Stepwise mutation of a nanobody modelled against a bacterial acylphosphatase

The target is a bacterial acylphosphatase, with the sequence: MTKHVNIILEGMVQGVFFRESTLDKARELSIAGFILNQPDGSVFIEAEGDESSVATFVDWCKQGPPQANVQKCTTTDAEIKGFSEFEIHSV

The starting design is a nanobody (VHH) of 117 residues: QVQLQESGGGLVEAGGSLRLSCLGSGLTLSDFSLGWFRQAPGKEREFVASISWNDGKTNYADSVKGRFTISRDNAKNTVYLQMSSLKPEDTAVYYCAGDRPYTEVVWGQGTQVTVSS

Folding the sequences together gives this model.
């Protein structure tokens, strides 16, 4: 079953290689979507994939790469958009 | 044009040491978190080490802790990876990268490190 979640990450999440680490993890788990840095210092992700893979991906995002400090992870279910790959987007 | 250029790779015997350098041009490396990543043939790229832009805190992958040291020289606009006690498993292309808030990550082209047994 394919699922779409939107994820907001807060804490020390920008400038810590979060976007590049997430791209690698998304490809490992066959997650499509995108990640970007938001102007308020948070990281925003849209993720689509198999329900169990999305759950694993969200759990990883709560930890992030070693240099990150994720203090809050907010997830919201949303409609499938049909992404074909995972991308890093600009603000 | 913003560029990162790695150097210092090569062939080394197991137990040996190498020092990788990464020179920034067109950017001021002190504004960036700096990191080293590596990719062995047929494997996914993996994190090796980083130094944070805001507080200088360093982090290392478990596989390299105690053997590798990241440092930077802001006057030379250069980041280093000192590698010691090298193992055949450390064989990979090593990439330098820079990240900071509100910008895209900058990558170097990579330098090959080969550790023979």
């Amino acid at each position: 079953m394919t699922k779409h979640v939107n994820i907001i990450l807060e804490g020390m999440v920008q400038g810590v290689f979060f976007r590049e680490s997430t791209l690698d993890k998304a490809r490992e788990l066959s997650i499509a979507g995108f990640i970007l840095n938001q102007p308020d210092g948070s990281v925003f992700i849209e993720a689509e994939g198999d329900e169990s893979s999305v759950a694993t991906f969200v759990d990883w995002c709560k930890q992030g790469p070693p240099q990150a400090n994720v203090q809050k992870c907010t997830t919201t279910d949303a409609e499938i958009k049909g992404f074909s790959e995972f991308e890093i987007h600009s603000v | 044009q913003v560029q990162l250029q790695e150097s210092g790779g090569g062939l080394v015997e197991a137990g040996g040491s190498l020092r990788l350098s990464c020179l920034g041009s067109g950017l001021t490396l002190s504004d960036f978190s700096l990191g080293w990543f590596r990719q062995a043939p047929g494997k996914e790229r993996e994190f090796v080490a980083s130094i944070s832009w805001n507080d200088g805190k360093t982090n290392y992958a478990d596989s390299v802790k105690g053997r590798f040291t990241i440092s930077r020289d802001n006057a030379k606009n250069t980041v280093y990876l000192q590698m010691s006690s090298l193992k055949p498993e450390d064989t990979a292309v090593y990439y330098c990268a820079g990240d900071r808030p509100y910008t895209e990550v900058v990558w170097g082209q990579g330098t090959q490190v080969t550790v023979s047994s």

Residues are numbered sequentially along each chain, not by an antibody scheme. The site on the target takes in the loop from Gln14 to Phe17 and the helix that follows, including Arg19 and Glu20. Around these lie the stretch from Asn37 to Gly41, a loop bearing Pro66 and Gln67, and Ser90 and Val91 at the end of the chain. All structures and effects on binding described here are computed rather than measured, and may be mistaken. Each step starts from the best design so far and is compared with it.

The first step, Gly35Phe in the binder's CDR1, ranks lower than the starting design. Gly35 only grazes the target's Phe17, and with phenylalanine in its place the model finds no reliable binding arrangement. Glycine has no side chain, so a bulky ring probably intrudes on space that Phe17 needs.

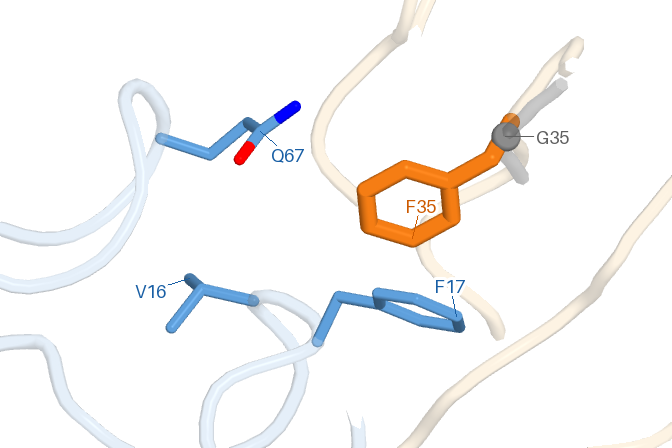
Gly35Phe near target Val16, Phe17 and Gln67, with the old side chain in gray, the new one in orange and target residues in blue. Here and below, any dashes link polar atoms that lie close in one sampled model; the text follows the consensus of the predictions, so the two can differ.

Tyr102Met, in CDR3, leaves the ranking about level and is not kept. Tyrosine rests against the target's Pro39 and Gly41, whereas methionine lies along Asn37, Gln38, Pro39 and Val91, and binder Ser50 picks up contact with target Gln67. The backbone hydrogen bond to target Gln14 survives, and the flexible side chain seems to trade one patch of packing for a comparable one.

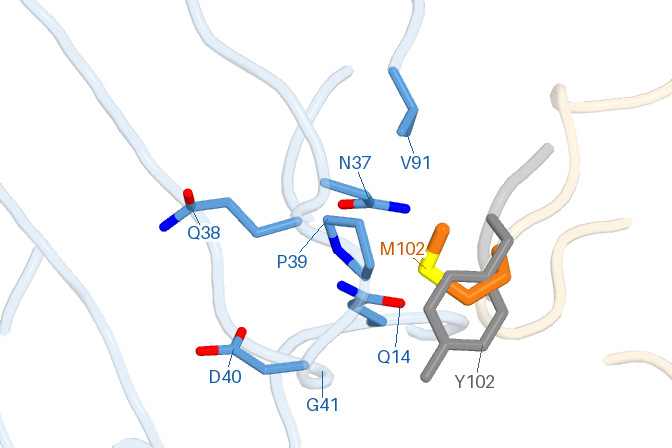
Tyr102Met with target Gln14, Asn37 to Gly41, and Val91.

Gly98Leu, also in CDR3, makes no appreciable difference to the ranking and is set aside. Leucine, like glycine, only brushes the target's Phe17. The backbone of binder Pro101 gains a hydrogen bond to target Asn37 while that of Tyr102 loses its bond to Gln14, changes that may cancel.

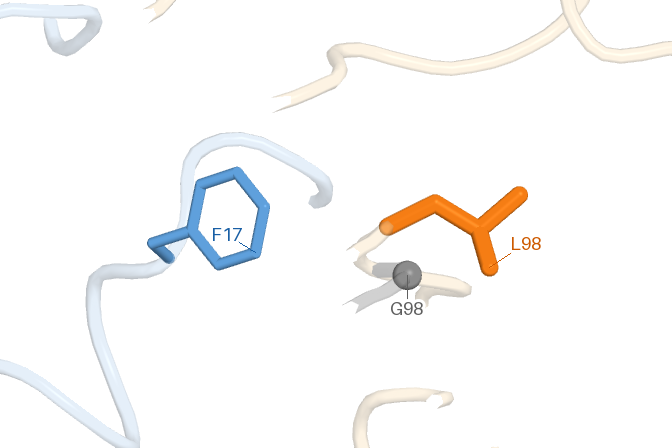
Gly98Leu beside target Phe17.

With Pro101Ala the design ranks higher, and it becomes the best so far. Proline in this CDR3 position packs against the target's Gln14 and Gly15, and alanine retains only Gln14. The contacts do not explain the gain, although removing the proline ring may let the loop settle differently.

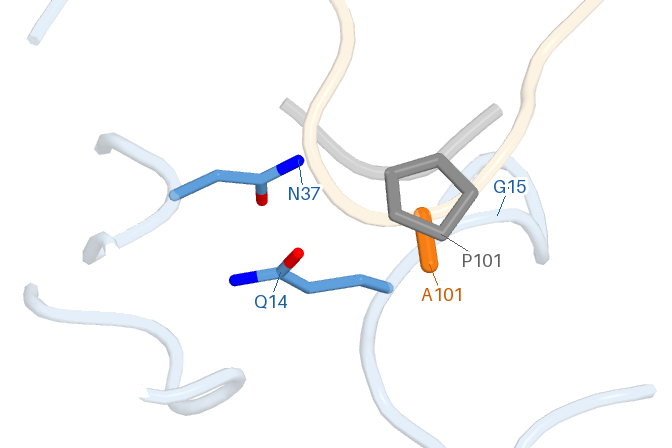
Pro101Ala with target Gln14, Gly15 and Asn37.

Phe32Leu ranks lower. Phe32, in CDR1, has no lasting contact with the target, yet the leucine variant cannot be placed with confidence. The aromatic ring may support the nanobody's own loops, an indirect role that target contacts would not reveal.

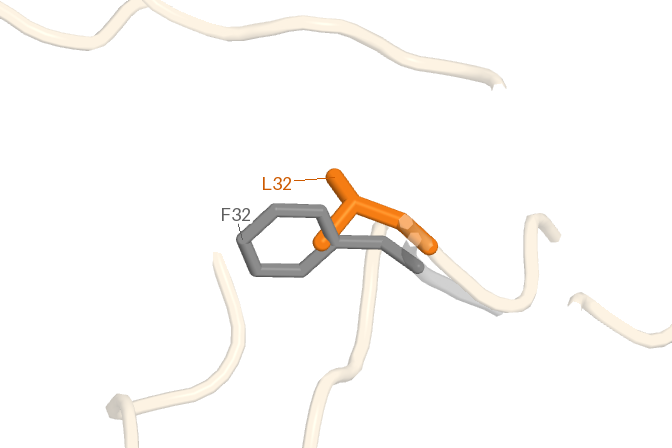
Phe32Leu, with no target residue near enough to be drawn.

The next step combines Ser33Glu, Ala97Ser and Gly98Phe, and it ranks lower. Beforehand, binder Ser33 hydrogen-bonds to the backbone of target Gly15, Ser33 and Ala97 both lie against target Phe17, and Gly98 skims it. Afterwards the modelled complex is uncertain. Added charge, polarity or bulk around the ring could each be responsible, and no one mutation can be singled out.

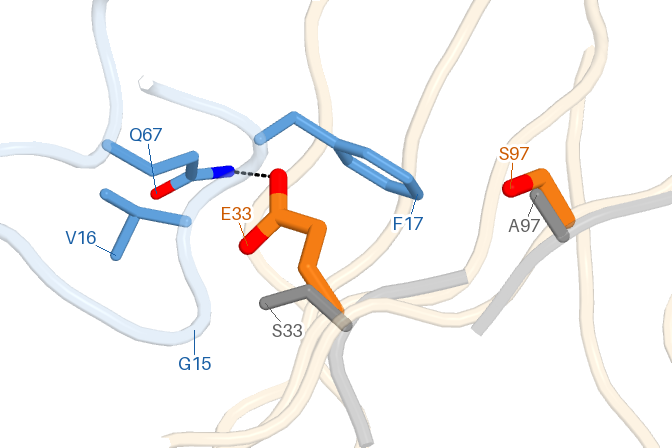
Ser33Glu and Ala97Ser with target Gly15, Val16, Phe17 and Gln67.

Ala97Lys, in CDR3, ranks far lower. Alanine's methyl group offers the target's Phe17 a small nonpolar surface, whereas lysine leaves no trustworthy model of the complex. A long, charged side chain is probably hard to accommodate so close to the ring.

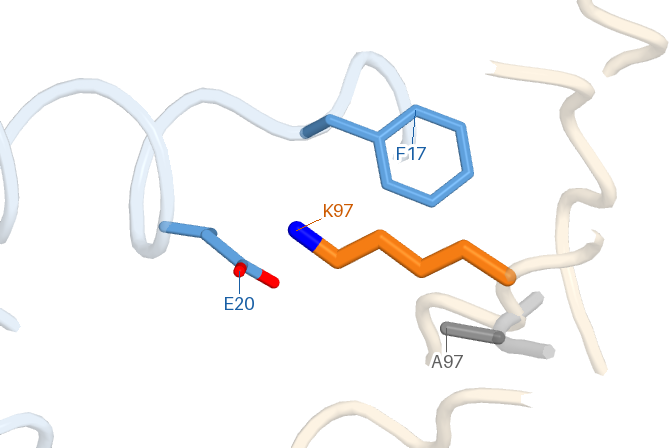
Ala97Lys near target Phe17 and Glu20.

Replacing the CDR3 aspartate in Asp99Ile also gives a far lower rank. Asp99 packs against the target's Gly15 and Phe17, hydrogen-bonds to the Phe17 backbone and forms a salt bridge with Arg19, although it sits near the like charge of Glu20. Isoleucine can make neither polar interaction, which likely explains why no convincing binding mode remains.

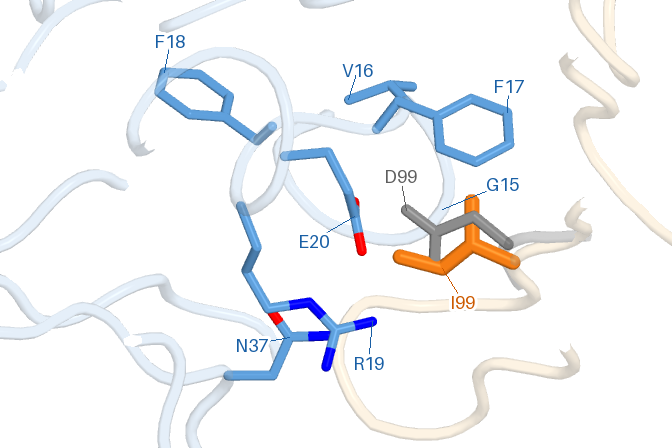
Asp99Ile laid onto the earlier design's pose, with target Gly15 to Glu20 and Asn37.

Glu104Gln ranks lower. This CDR3 residue keeps its hydrogen bond to the target's Ser90 but no longer packs against it. Elsewhere, binder Phe37 loses contact with target Glu20, and binder Ser50 with Phe17. Since glutamine has nearly the shape of glutamate, the missing negative charge is a plausible cause.

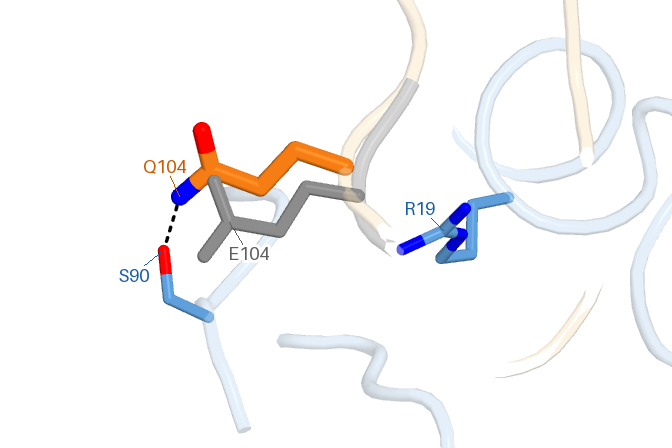
Glu104Gln with target Arg19 and Ser90.

In CDR2, Ser52Trp takes the design to a lower rank. The serine is only in marginal contact with the target's Gln67, and with tryptophan the nanobody's placement becomes doubtful. A sparse contact evidently need not mean that there is room for a large ring.

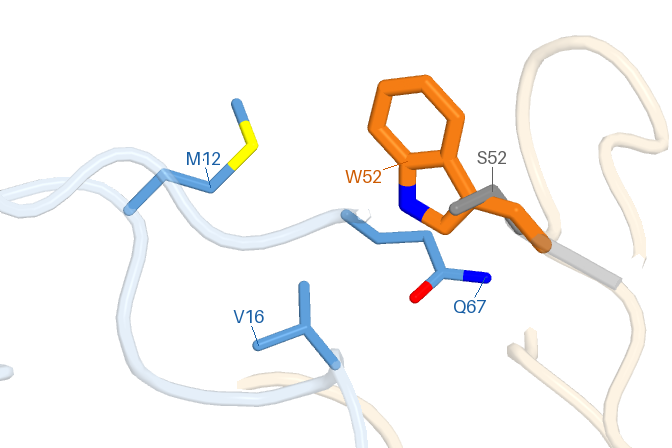
Ser52Trp near target Met12, Val16 and Gln67.

Gly35Ser ranks far lower. Where glycine lightly meets the target's Phe17, even this small side chain leaves the complex without a dependable arrangement. Together with the phenylalanine result, this suggests that position 35 needs the empty space or the backbone freedom of glycine.

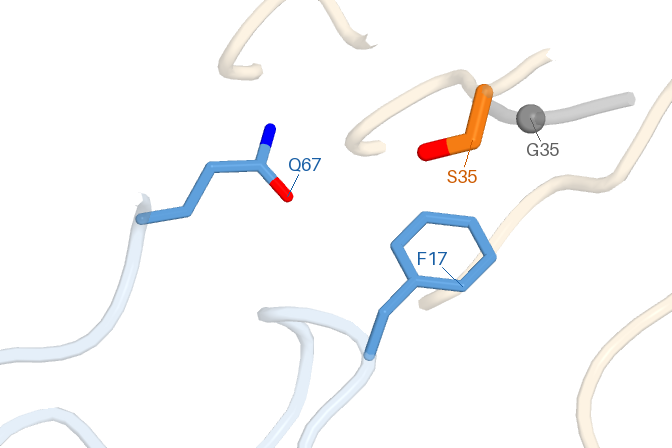
Gly35Ser near target Phe17 and Gln67.

Ser33Thr, Lys57Ser and Val105Thr together rank higher, and all three are carried forward. Thr33 preserves serine's hydrogen bond to the backbone of target Gly15 and its packing on Phe17. In CDR2, Lys57 hardly reaches the target's Gln67, while Ser57 hydrogen-bonds to it through the binder backbone. In CDR3, Thr105 keeps valine's packing against target Glu20 and adds hydrogen bonds to Arg19 and Glu20. A hydroxyl on a side chain of similar shape suits that charged surface, but the gain belongs to the set as a whole.

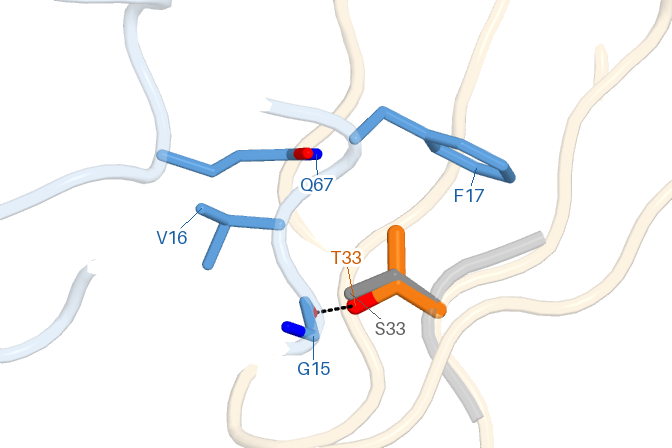
Ser33Thr with target Gly15, Val16, Phe17 and Gln67.

Thr105Asn then ranks far lower, even though asparagine still hydrogen-bonds to the target's Arg19 and Glu20 and packs against Glu20. The losses lie elsewhere: binder Ser50 leaves target Phe17, and Ser57 loses its bond to Gln67. Binder Asp99 also moves away from Glu20. The branched shape shared by valine and threonine may help hold the nanobody in register.

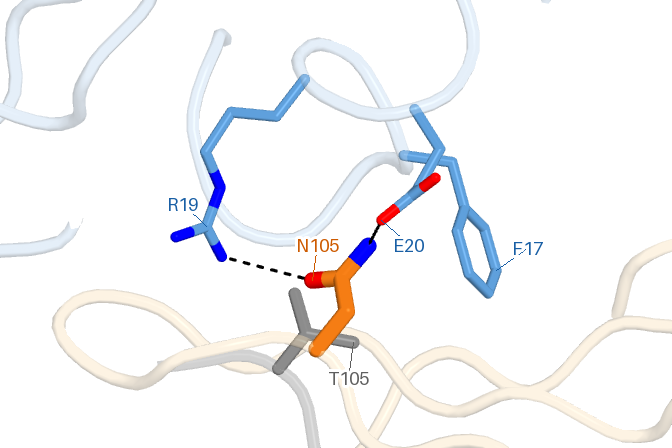
Thr105Asn with target Phe17, Arg19 and Glu20.

The conservative CDR1 mutation Leu34Ile ranks lower. Either residue makes only glancing contact with the target's Phe17, but the interface shifts. Binder Arg45 gains a salt bridge with target Glu20, Asp99 draws away from Glu20, and Ser50 moves from Phe17 to Gln67. Binder Tyr102 exchanges its bond to Gln14 for one to the Pro39 backbone. Altered packing within the nanobody may drive this rearrangement.

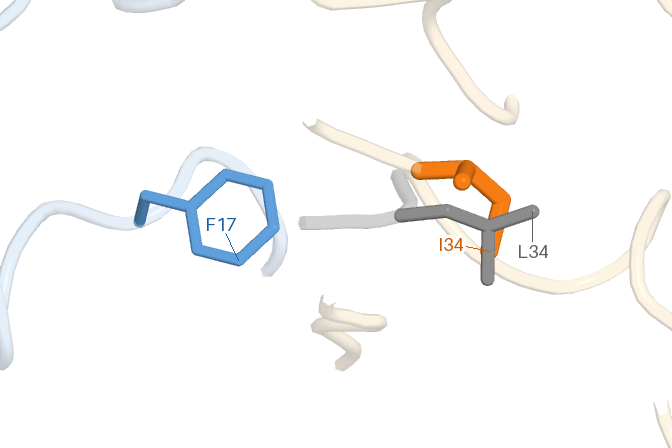
Leu34Ile beside target Phe17.

Asp99His ranks far lower. In the best design so far, the aspartate hydrogen-bonds to the backbone of both Val16 and Phe17 on the target and pairs with Arg19. With histidine, no secure placement emerges. Its ring can form hydrogen bonds but is bulkier and lacks the negative charge, so polarity alone appears insufficient.

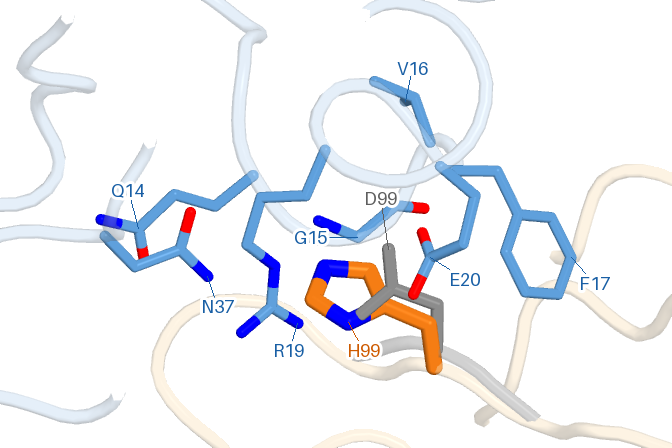
Asp99His laid onto the earlier design's pose, with target Gln14 to Phe17, Arg19, Glu20 and Asn37.

A far lower rank also follows Asp99Leu, for which the model again cannot settle on a complex. Leucine branches like aspartate but offers nothing to the target's backbone or to Arg19. All three replacements point to the carboxylate itself, whose bonds apparently outweigh any repulsion from target Glu20.

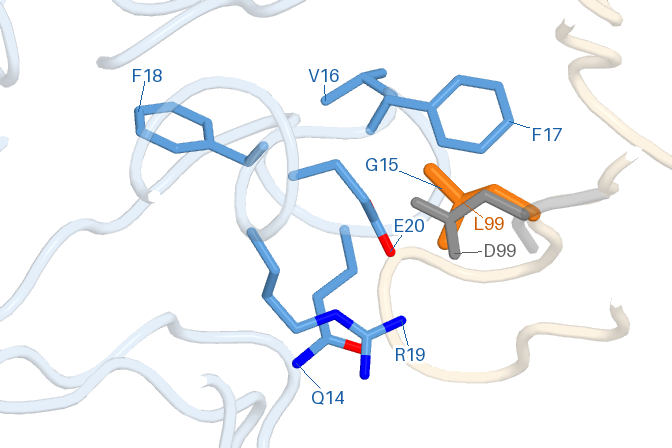
Asp99Leu laid onto the earlier design's pose, with target Gln14 to Glu20.

Ala101Pro, which restores the original residue, ranks higher and is kept. Alanine by now scarcely meets the target's Gln14 and Gly15, and proline packs against both. The opposite exchange also ranked higher earlier, so the preference may depend on the intervening mutations at 33, 57 and 105, or partly reflect variability in the predictions.

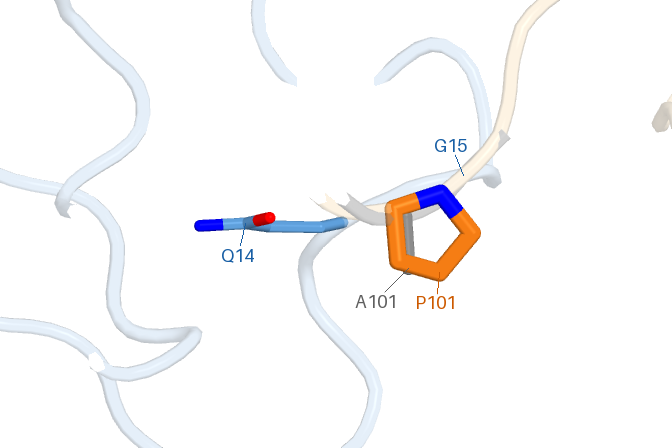
Ala101Pro with target Gln14 and Gly15.

Glu104Asp ranks higher and is adopted. Glutamate here forms a salt bridge with the target's Arg19 and a hydrogen bond to Ser90. The shorter aspartate gives up both, but packs against Ser90 and Val91 and hydrogen-bonds to the Val91 backbone. It retains the charge that glutamine lacked, and its reach may better suit the end of the target chain.

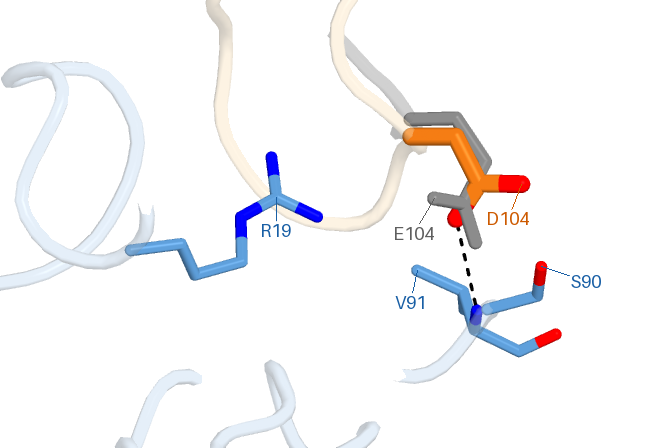
Glu104Asp with target Arg19, Ser90 and Val91.

The best design overall carries Ser33Thr, Lys57Ser, Glu104Asp and Val105Thr, with Pro101 as at the start. It ranks far higher than the starting design, and its interface is predicted with confidence.

Its sequence is: QVQLQESGGGLVEAGGSLRLSCLGSGLTLSDFTLGWFRQAPGKEREFVASISWNDGSTNYADSVKGRFTISRDNAKNTVYLQMSSLKPEDTAVYYCAGDRPYTDTVWGQGTQVTVSS

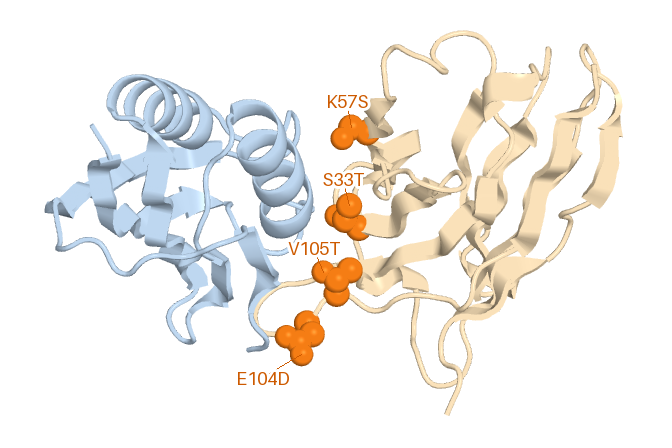
The whole final complex, with the target in pale blue, the binder in pale orange and side chains that differ from the start as orange spheres.

The predictions favor a binder that fits closely around the target's Phe17, here using Thr33, Phe37, Ser50 and Ala97, with glycine at 35. Above all they favor aspartate at binder position 99, where it bonds to the target's Val16 and Phe17 backbone and pairs with Arg19. A short acidic side chain suits position 104, beside target Ser90 and Val91. Threonine at 105, against target Arg19 and Glu20, and serine at 57, beside target Gln67, belong to the favored combination, though neither was introduced alone. Position 102 accepts tyrosine or methionine against target Pro39, and the preference at 101 appears to depend on context.

The predictions argue against a side chain at 35, lysine at 97, tryptophan at 52, asparagine at 105, and loss of the negative charge at 99 or 104. They also favor leaving the binder's Phe32 and Leu34 intact, since even residues with little or no target contact can alter how the nanobody is modelled to sit on this site.